The target is a head decoration protein from an unclassified Anaerocolumna.

Target sequence: MAEVLFHKESEFTPDSLIVSTKIGLITKGAKLAPKQGILKRGSLIGKAADSLYYLTGTKVSDVPTGVTGVLTDDTDTGEATATDPVVTTQYITGDFNRDALYVHETVNLEDYEDELRKLGIFMQNTIN

Starting nanobody, numbered sequentially along the chain: EVQLVESGGGLVQAGGSLRLSCVASGIDLLFFGLAWYRQPPGNERDWVATIFLKKISYADSVKGRFTVSRDNAKNTLYLQMNSLEPEDTATYYCWDSNRDIWGQGTLVTVSS

Folding the sequences together gives this model.
Amino acid sequence: MAEVLFHKESEFTPDSLIVSTKIGLITKGAKLAPKQGILKRGSLIGKAADSLYYLTGTKVSDVPTGVTGVLTDDTDTGEATATDPVVTTQYITGDFNRDALYVHETVNLEDYEDELRKLGIFMQNTIN
Amino acid sequence: EVQLVESGGGLVQAGGSLRLSCVASGIDLLFFGLAWYRQPPGNERDWVATIFLKKISYADSVKGRFTVSRDNAKNTLYLQMNSLEPEDTATYYCWDSNRDIWGQGTLVTVSS
Repeated sequence: MAEVLFHKESEFTPDSLIVSTKIGLITKGAKLAPKQGILKRGSLIGKAADSLYYLTGTKVSDVPTGVTGVLTDDTDTGEATATDPVVTTQYITGDFNRDALYVHETVNLEDYEDELRKLGIFMQNTIN
Repeated sequence: EVQLVESGGGLVQAGGSLRLSCVASGIDLLFFGLAWYRQPPGNERDWVATIFLKKISYADSVKGRFTVSRDNAKNTLYLQMNSLEPEDTATYYCWDSNRDIWGQGTLVTVSS
């Protein structure tokens, strides 16, 4: 079955992740390591020393993965038998809803808000 | 241009100490996802230590001898290396995994 992109004649609005476009959204490619299951749009990701990208906080050879950006799309990296990395994109700067950001369960996102701001990743509360 | 610059390497006798520095220019250092790596002559880069948020982790081969510290006011990451052994001879690199930038390295030679 072919997937077809369609256009609505109504407005395009940011989804629950992007709070505003006053800060320009800049994207960059990311090669996600396999075997991480489905990573959601809004996952913080970073590059490990193996040059592959992981959900922030994931340990690779005992080293937790940092942050380079925010995953732009739900991405299926496969299950335990997957062997191939998956090419996707990440926002490297932007103004994001903090309740729509995801990290590895071992990470408390509030602990590094100031560090994320220095990267240009801004965590905002929404008024809904 | 954004760069990381390591310094403090040199020749030291076994049992001695050195302190390496990693200074960022053009940006503030981020203290999550910062690491020290080393490359012995003729070998691949080996992980030495990492700062991730408030946690510091060390490779087994350096635990108890090496200490990572930081000085936010000086925008500097340090590696204090004590009780150096000839096997610690390597070029030492600082890596900011968040920006995917490596320093140029500083050579440490430990003589027996």

All structures and binding outcomes here are computed predictions, not measurements.

The first mutant is F32E. In the nanobody's CDR1 loop, F32 rests against the target's V67, Y112, E115 and L119. The mutant underperforms the starting design in silico, and no reliable pose emerges for it. A likely reason is that glutamate puts a negative charge in a mostly greasy patch, beside the already negative E115. The starting design remains the incumbent, the best so far and the base for further edits.

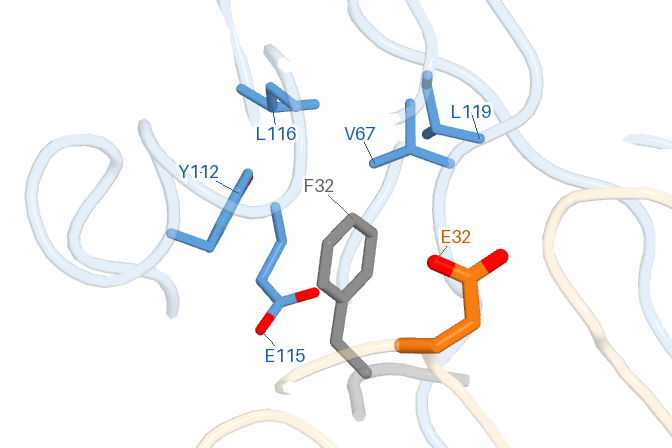
F32E laid onto the earlier design's pose, with the old side chain gray, the new one orange, and target residues V67, Y112, E115, L116 and L119 blue. These views use one predicted model apiece and draw its polar contacts as dashes; the text goes by what most predictions agree on, which may be fewer bonds.

Next door, F31Y adds a hydroxyl to a ring that only grazes the target's E115. This mutant comes out behind in the prediction. It cannot be placed on the target with confidence, and so faint an original contact does little to explain the loss.

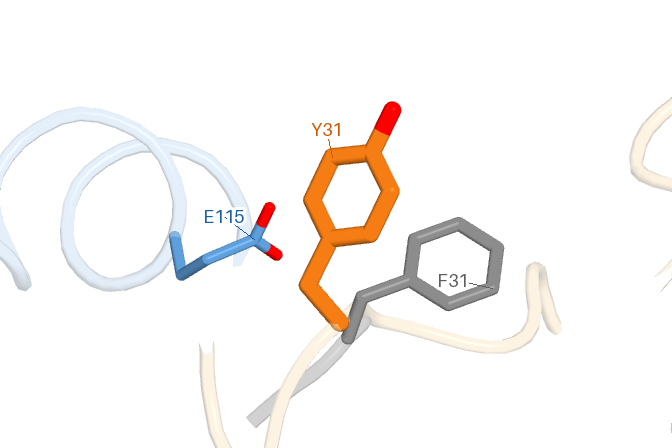
F31Y beside the target's E115.

F52M moves to CDR2, where F52 lies along the target loop made of P64, T65 and G66. The modelled interaction gets weaker, and the binding pose is uncertain. A flat ring may cover proline and exposed backbone better than a flexible methionine can.

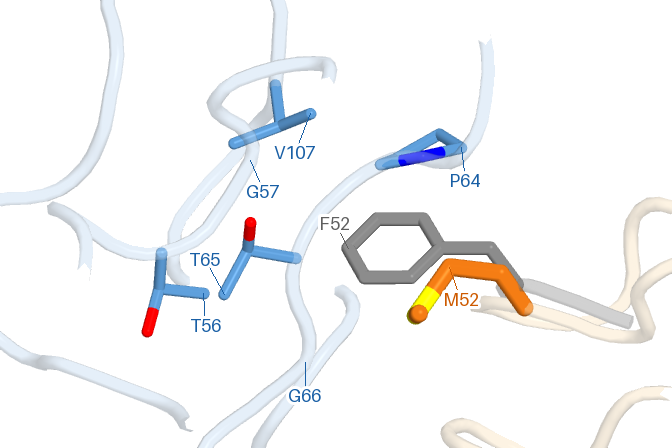
F52M with target residues T56, G57, P64, T65, G66 and V107.

In CDR3, D100Y replaces an aspartate that forms a salt bridge with the target's K47. The prediction is about level, so the incumbent stays. The tyrosine touches the target's K47 and A48 and hydrogen-bonds to its S51. The pose also shifts, gaining contacts at target D62 and V63 while CDR1 loses some at V67, K118 and L119. These changes may roughly cancel.

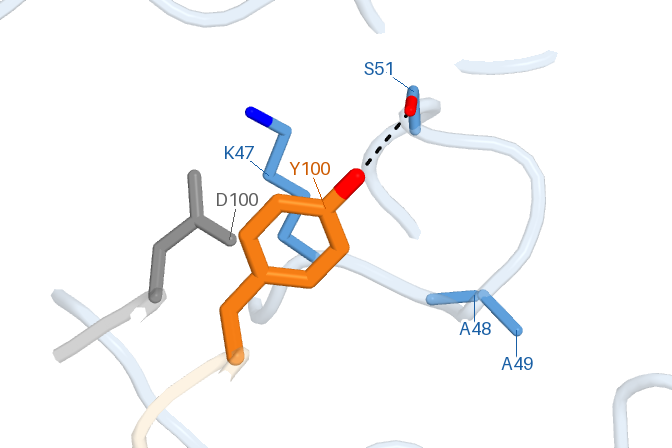
D100Y with target residues K47, A48, A49 and S51.

L30I/L53M/W95Y edits all three CDRs. The binder's L30 meets the target's E115, K118 and L119, while L53 leans on Y112 and W95 covers A48 and A49. The combination underperforms in silico and yields no dependable pose. Each swap is chemically mild, but any of them could spoil a close fit, and their effects cannot be separated.

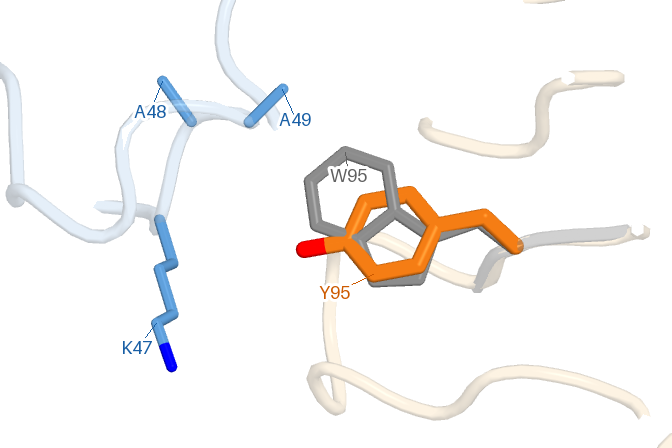
W95Y laid onto the earlier design's pose, with target residues K47, A48 and A49.

S57Y changes a CDR2 serine that has no lasting contact with the target. The mutant outperforms the incumbent in silico and takes its place. Y57 reaches the target's P64, which the serine did not. Aromatic rings pair well with proline, so the added packing probably explains the gain.

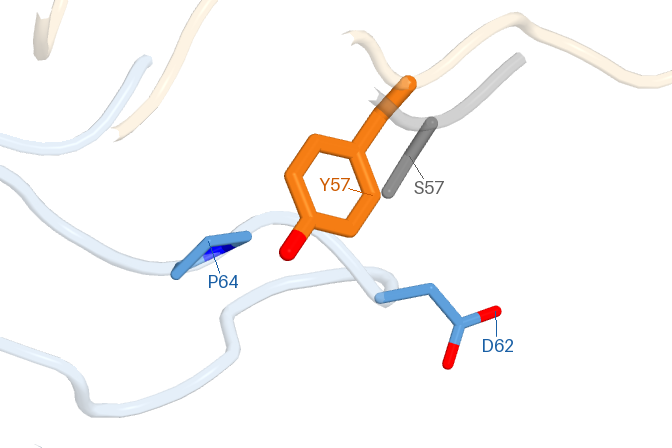
S57Y near the target's D62 and P64.

With Y57 carried forward, R99N shortens a CDR3 arginine that lies against the target's L119. The modelled interaction gets much weaker. N99 makes no steady contact, and its binder neighbor N98 also loses touch with L119. Arginine has a long hydrocarbon stem beneath its charge, and that stem may be what suits the leucine.

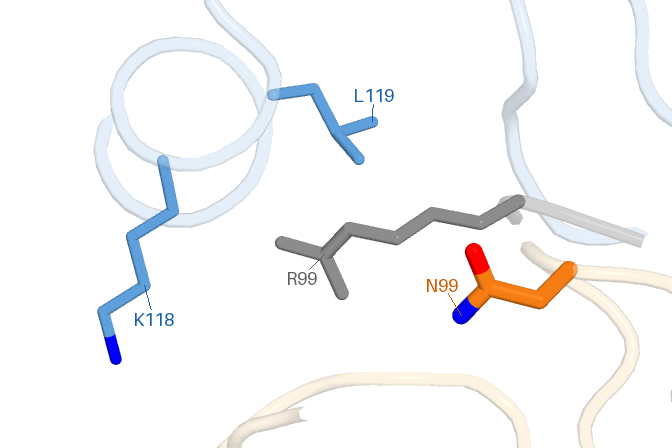
R99N with the target's K118 and L119.

R99G removes the same side chain from the target's L119 altogether. It comes out behind in the prediction, so R99 stays. Glycine finds no stable contact, and the binder's N98 loses its hydrogen bond to the backbone of target V67. Both replacements suggest that R99 supplies reach and helps hold its neighbor in place.

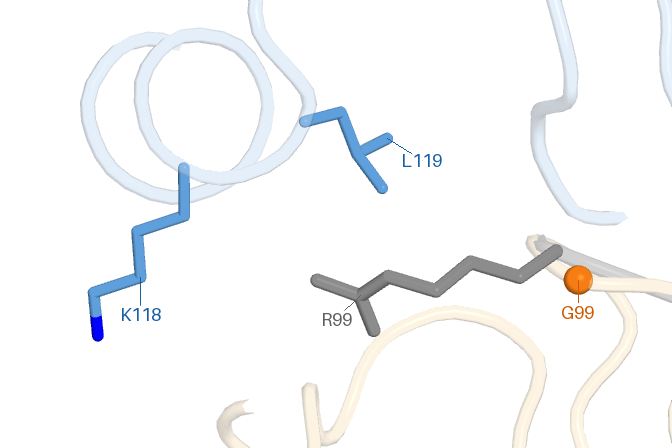
R99G with the target's K118 and L119.

F32M returns to the CDR1 phenylalanine, which in the incumbent touches the target's G66, V67, Y112, E115 and L119. The modelled interaction is essentially unchanged, and the edit is not kept. Methionine gives up G66, reaches target L116 and retains the rest. Set beside the glutamate result, this suggests that the site needs a hydrophobic side chain but not necessarily a ring.

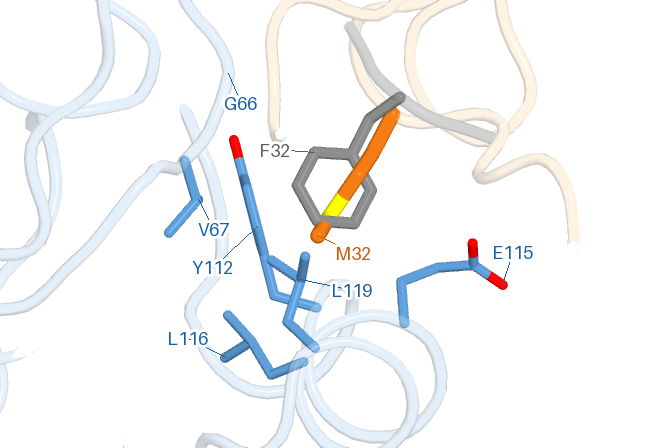
F32M among target residues G66, V67, Y112, E115, L116 and L119.

F31V/F32L/F52Y replaces three binder phenylalanines. F31 now touches the target's E115 and hydrogen-bonds to it through its own backbone, F32 occupies the patch just described, and F52 contacts the target's P64 and Y112. This mutant comes out far ahead in the prediction, and all three edits pass into the incumbent.

V31 preserves the E115 contacts, while L32 settles on a smaller patch of the target: V67, Y112 and E115. Y52 covers the target's P64, T65, G66 and Y112, and hydrogen-bonds to Y112 and the T65 backbone. A ring that keeps its packing while finding polar partners is an attractive explanation, though the CDR1 edits may share the credit.

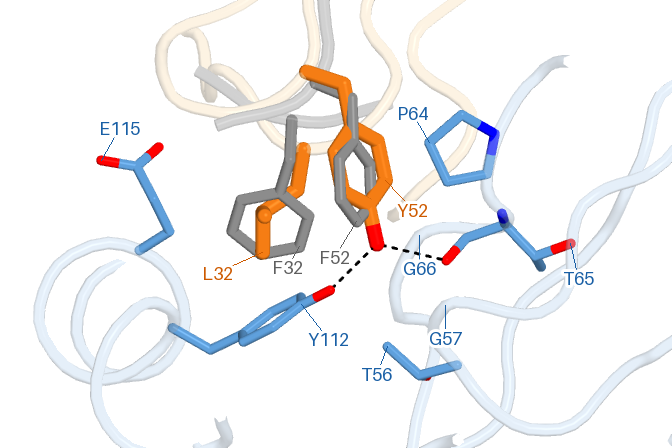
F52Y and F32L with target residues including P64, T65, G66, Y112 and E115.

L30V trims the CDR1 leucine that sits against E115, K118 and L119 on a target helix. The modelled interaction gets stronger, and V30 joins the incumbent. Valine keeps K118 and L119 but lets go of E115. The contacts alone do not explain the gain, although a compact side chain with less freedom to lose may settle more easily against the helix.

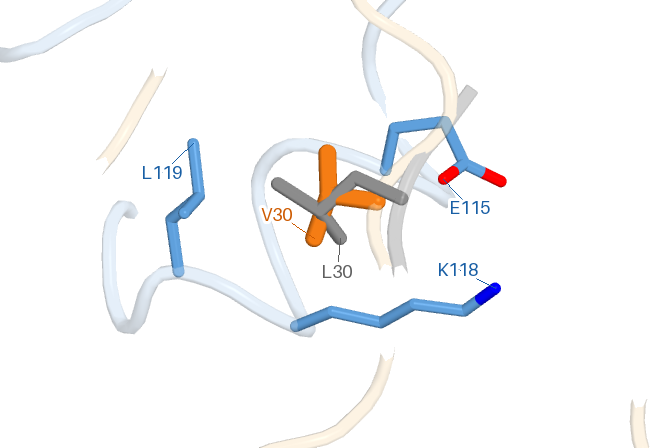
L30V beside the target's E115, K118 and L119.

The next mutant is D28Q/L53V/Y57R. In CDR1, D28 just brushes the target's K118. In CDR2, L53 rests on target D111 and Y112, and Y57 on P64. The mutant underperforms by a wide margin in silico.

Q28 remains peripheral, and the shorter V53 loses Y112. R57 keeps P64 and hydrogen-bonds to the backbone of target D62, but brings its positive charge near the target's K59. Elsewhere, the binder's L32 gains target L116 and Y52 bonds to the backbone of target G57, while R99 loses both L119 and a hydrogen bond to the K118 backbone. Charge repulsion and lost packing are plausible causes, but no single edit can be blamed.

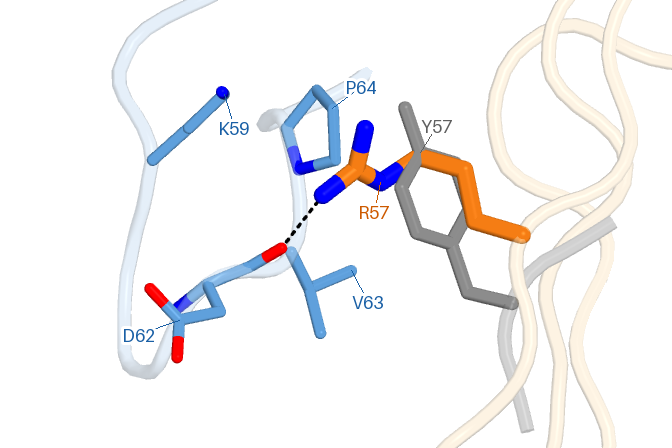
Y57R with target residues K59, D62, V63 and P64.

Y52F/I56T/S97Q takes the hydroxyl off Y52, which bonds to the target's T65 and Y112. It also changes I56 in CDR2, which has no persistent target contact, and S97 in CDR3, which skims target K47 and T68. In the prediction, it comes out far behind.

F52 still touches P64 and Y112, but the hydrogen bonds and the packing on T65 and G66 are gone. The binder's T56 stays out of steady contact, Q97 reaches target G66, and L32 gains target L116 and a backbone bond to V67. R99 again loses its hold on K118 and L119. The missing hydroxyl is a reasonable suspect, though it is not tested alone.

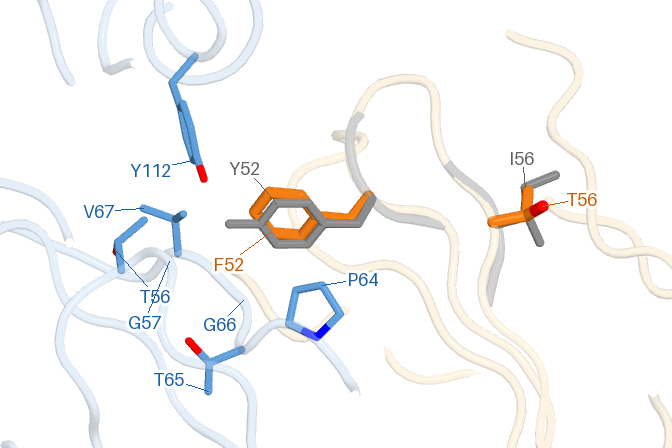
Y52F and I56T with target residues including P64, T65, G66, V67 and Y112.

L53F puts a ring in place of the CDR2 leucine touching the target's D111 and Y112. Mutant and incumbent perform about equally in silico, so L53 stays. Phenylalanine meets the same partners, while the binder's Y57 picks up target V63 and framework residue Y37 loses target A49. There seems to be room for extra bulk here, but little reward for it.

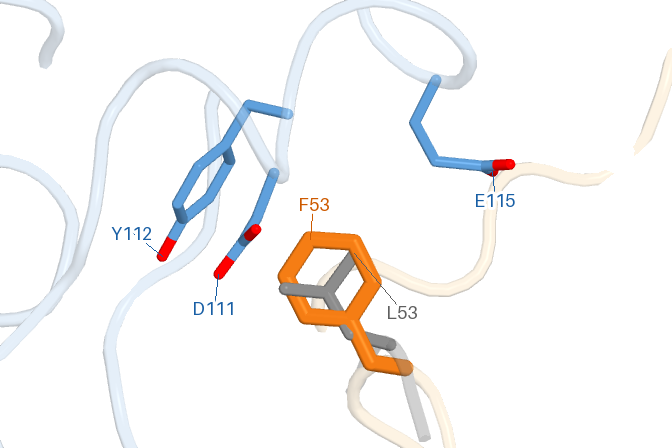
L53F with the target's D111, Y112 and E115.

V30T/V31F/Y52F alters the valine on the target's K118 and L119, the valine on its E115, and the tyrosine bonded to its T65 and Y112. The modelled interaction gets far weaker. T30 and F31 keep their predecessors' contacts, and L32 gains target L116. F52 spreads over the target's T56, G57, P64, G66, V107 and Y112, but without hydrogen bonds.

Both mutants containing Y52F suffer large predicted losses, which supports the idea that broad packing cannot replace those bonds. Still, a more polar residue at position 30 or a bulkier one at 31 could contribute.

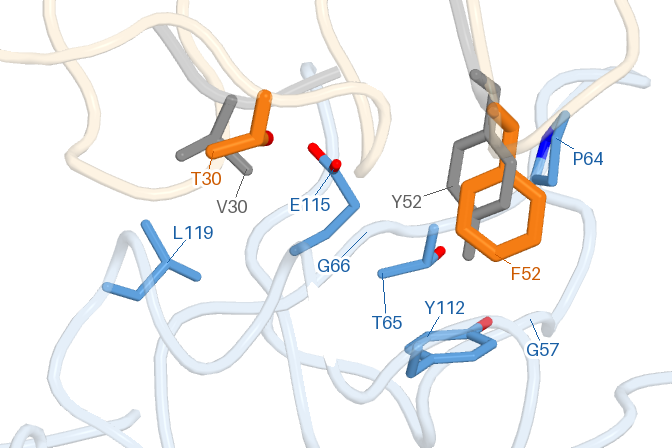
Y52F and V30T with target residues G57, P64, T65, G66, Y112, E115 and L119.

V31I adds a carbon to the CDR1 valine that touches the target's E115 and bonds to it through the backbone. The prediction is roughly a tie, and the incumbent keeps V31. Isoleucine makes the same contacts, the binder's D28 and L29 engage target K118, and Y37 loses target A49. A backbone bond needs no particular side chain, which may be why this small change is tolerated.

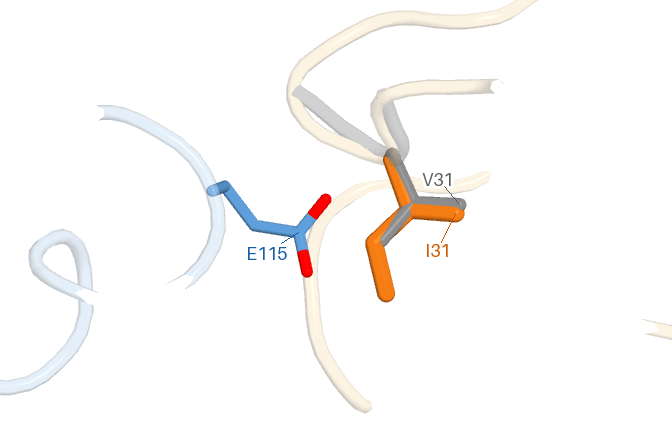
V31I beside the target's E115.

The best design overall carries L30V/F31V/F32L/F52Y/S57Y. It far outperforms the starting nanobody in silico, and its interface is predicted with confidence.

Final sequence: EVQLVESGGGLVQAGGSLRLSCVASGIDLVVLGLAWYRQPPGNERDWVATIYLKKIYYADSVKGRFTVSRDNAKNTLYLQMNSLEPEDTATYYCWDSNRDIWGQGTLVTVSS

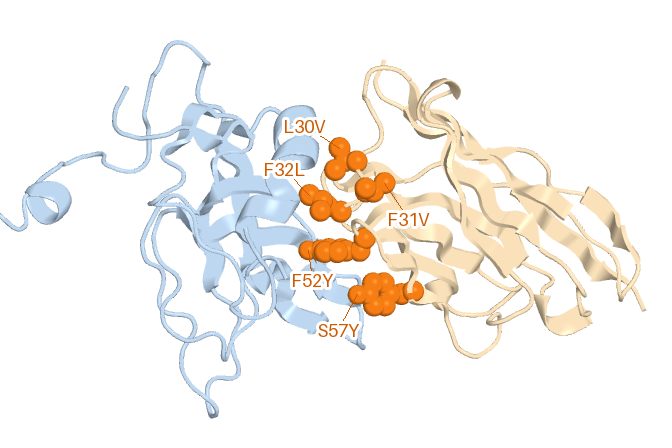
The final complex, with the target pale blue, the binder pale orange and the side chains that differ from the start as orange spheres.

Against this target, the predictions favor aromatic CDR2 residues along the target loop from P64 to G66. Tyrosine at binder position 57 helps on its own, apparently by covering P64. Tyrosine at 52 adds hydrogen bonds to the target's T65 and Y112, although its support comes only from combined edits. Position 53 accepts leucine or phenylalanine against target D111 and Y112.

Facing the target helix from Y112 to L119, the predictions favor modest hydrophobic side chains in CDR1: valine at 30, valine or isoleucine at 31, and a nonpolar residue such as leucine at 32. In CDR3, they favor the long R99 against target K118 and L119, with N98 bonding to the backbone of target V67. The binder's Y37, W47, T50, W95 and D100 complete the interface around target K47, A48, A49 and V63, but their preferences are less explored.

The changes to avoid, by these predictions, are a negative charge at 32, tyrosine at 31, methionine at 52 and short side chains at 99. Combinations that remove the hydroxyl from 52, or place a positive charge at 57 near the target's K59, also fare poorly in silico.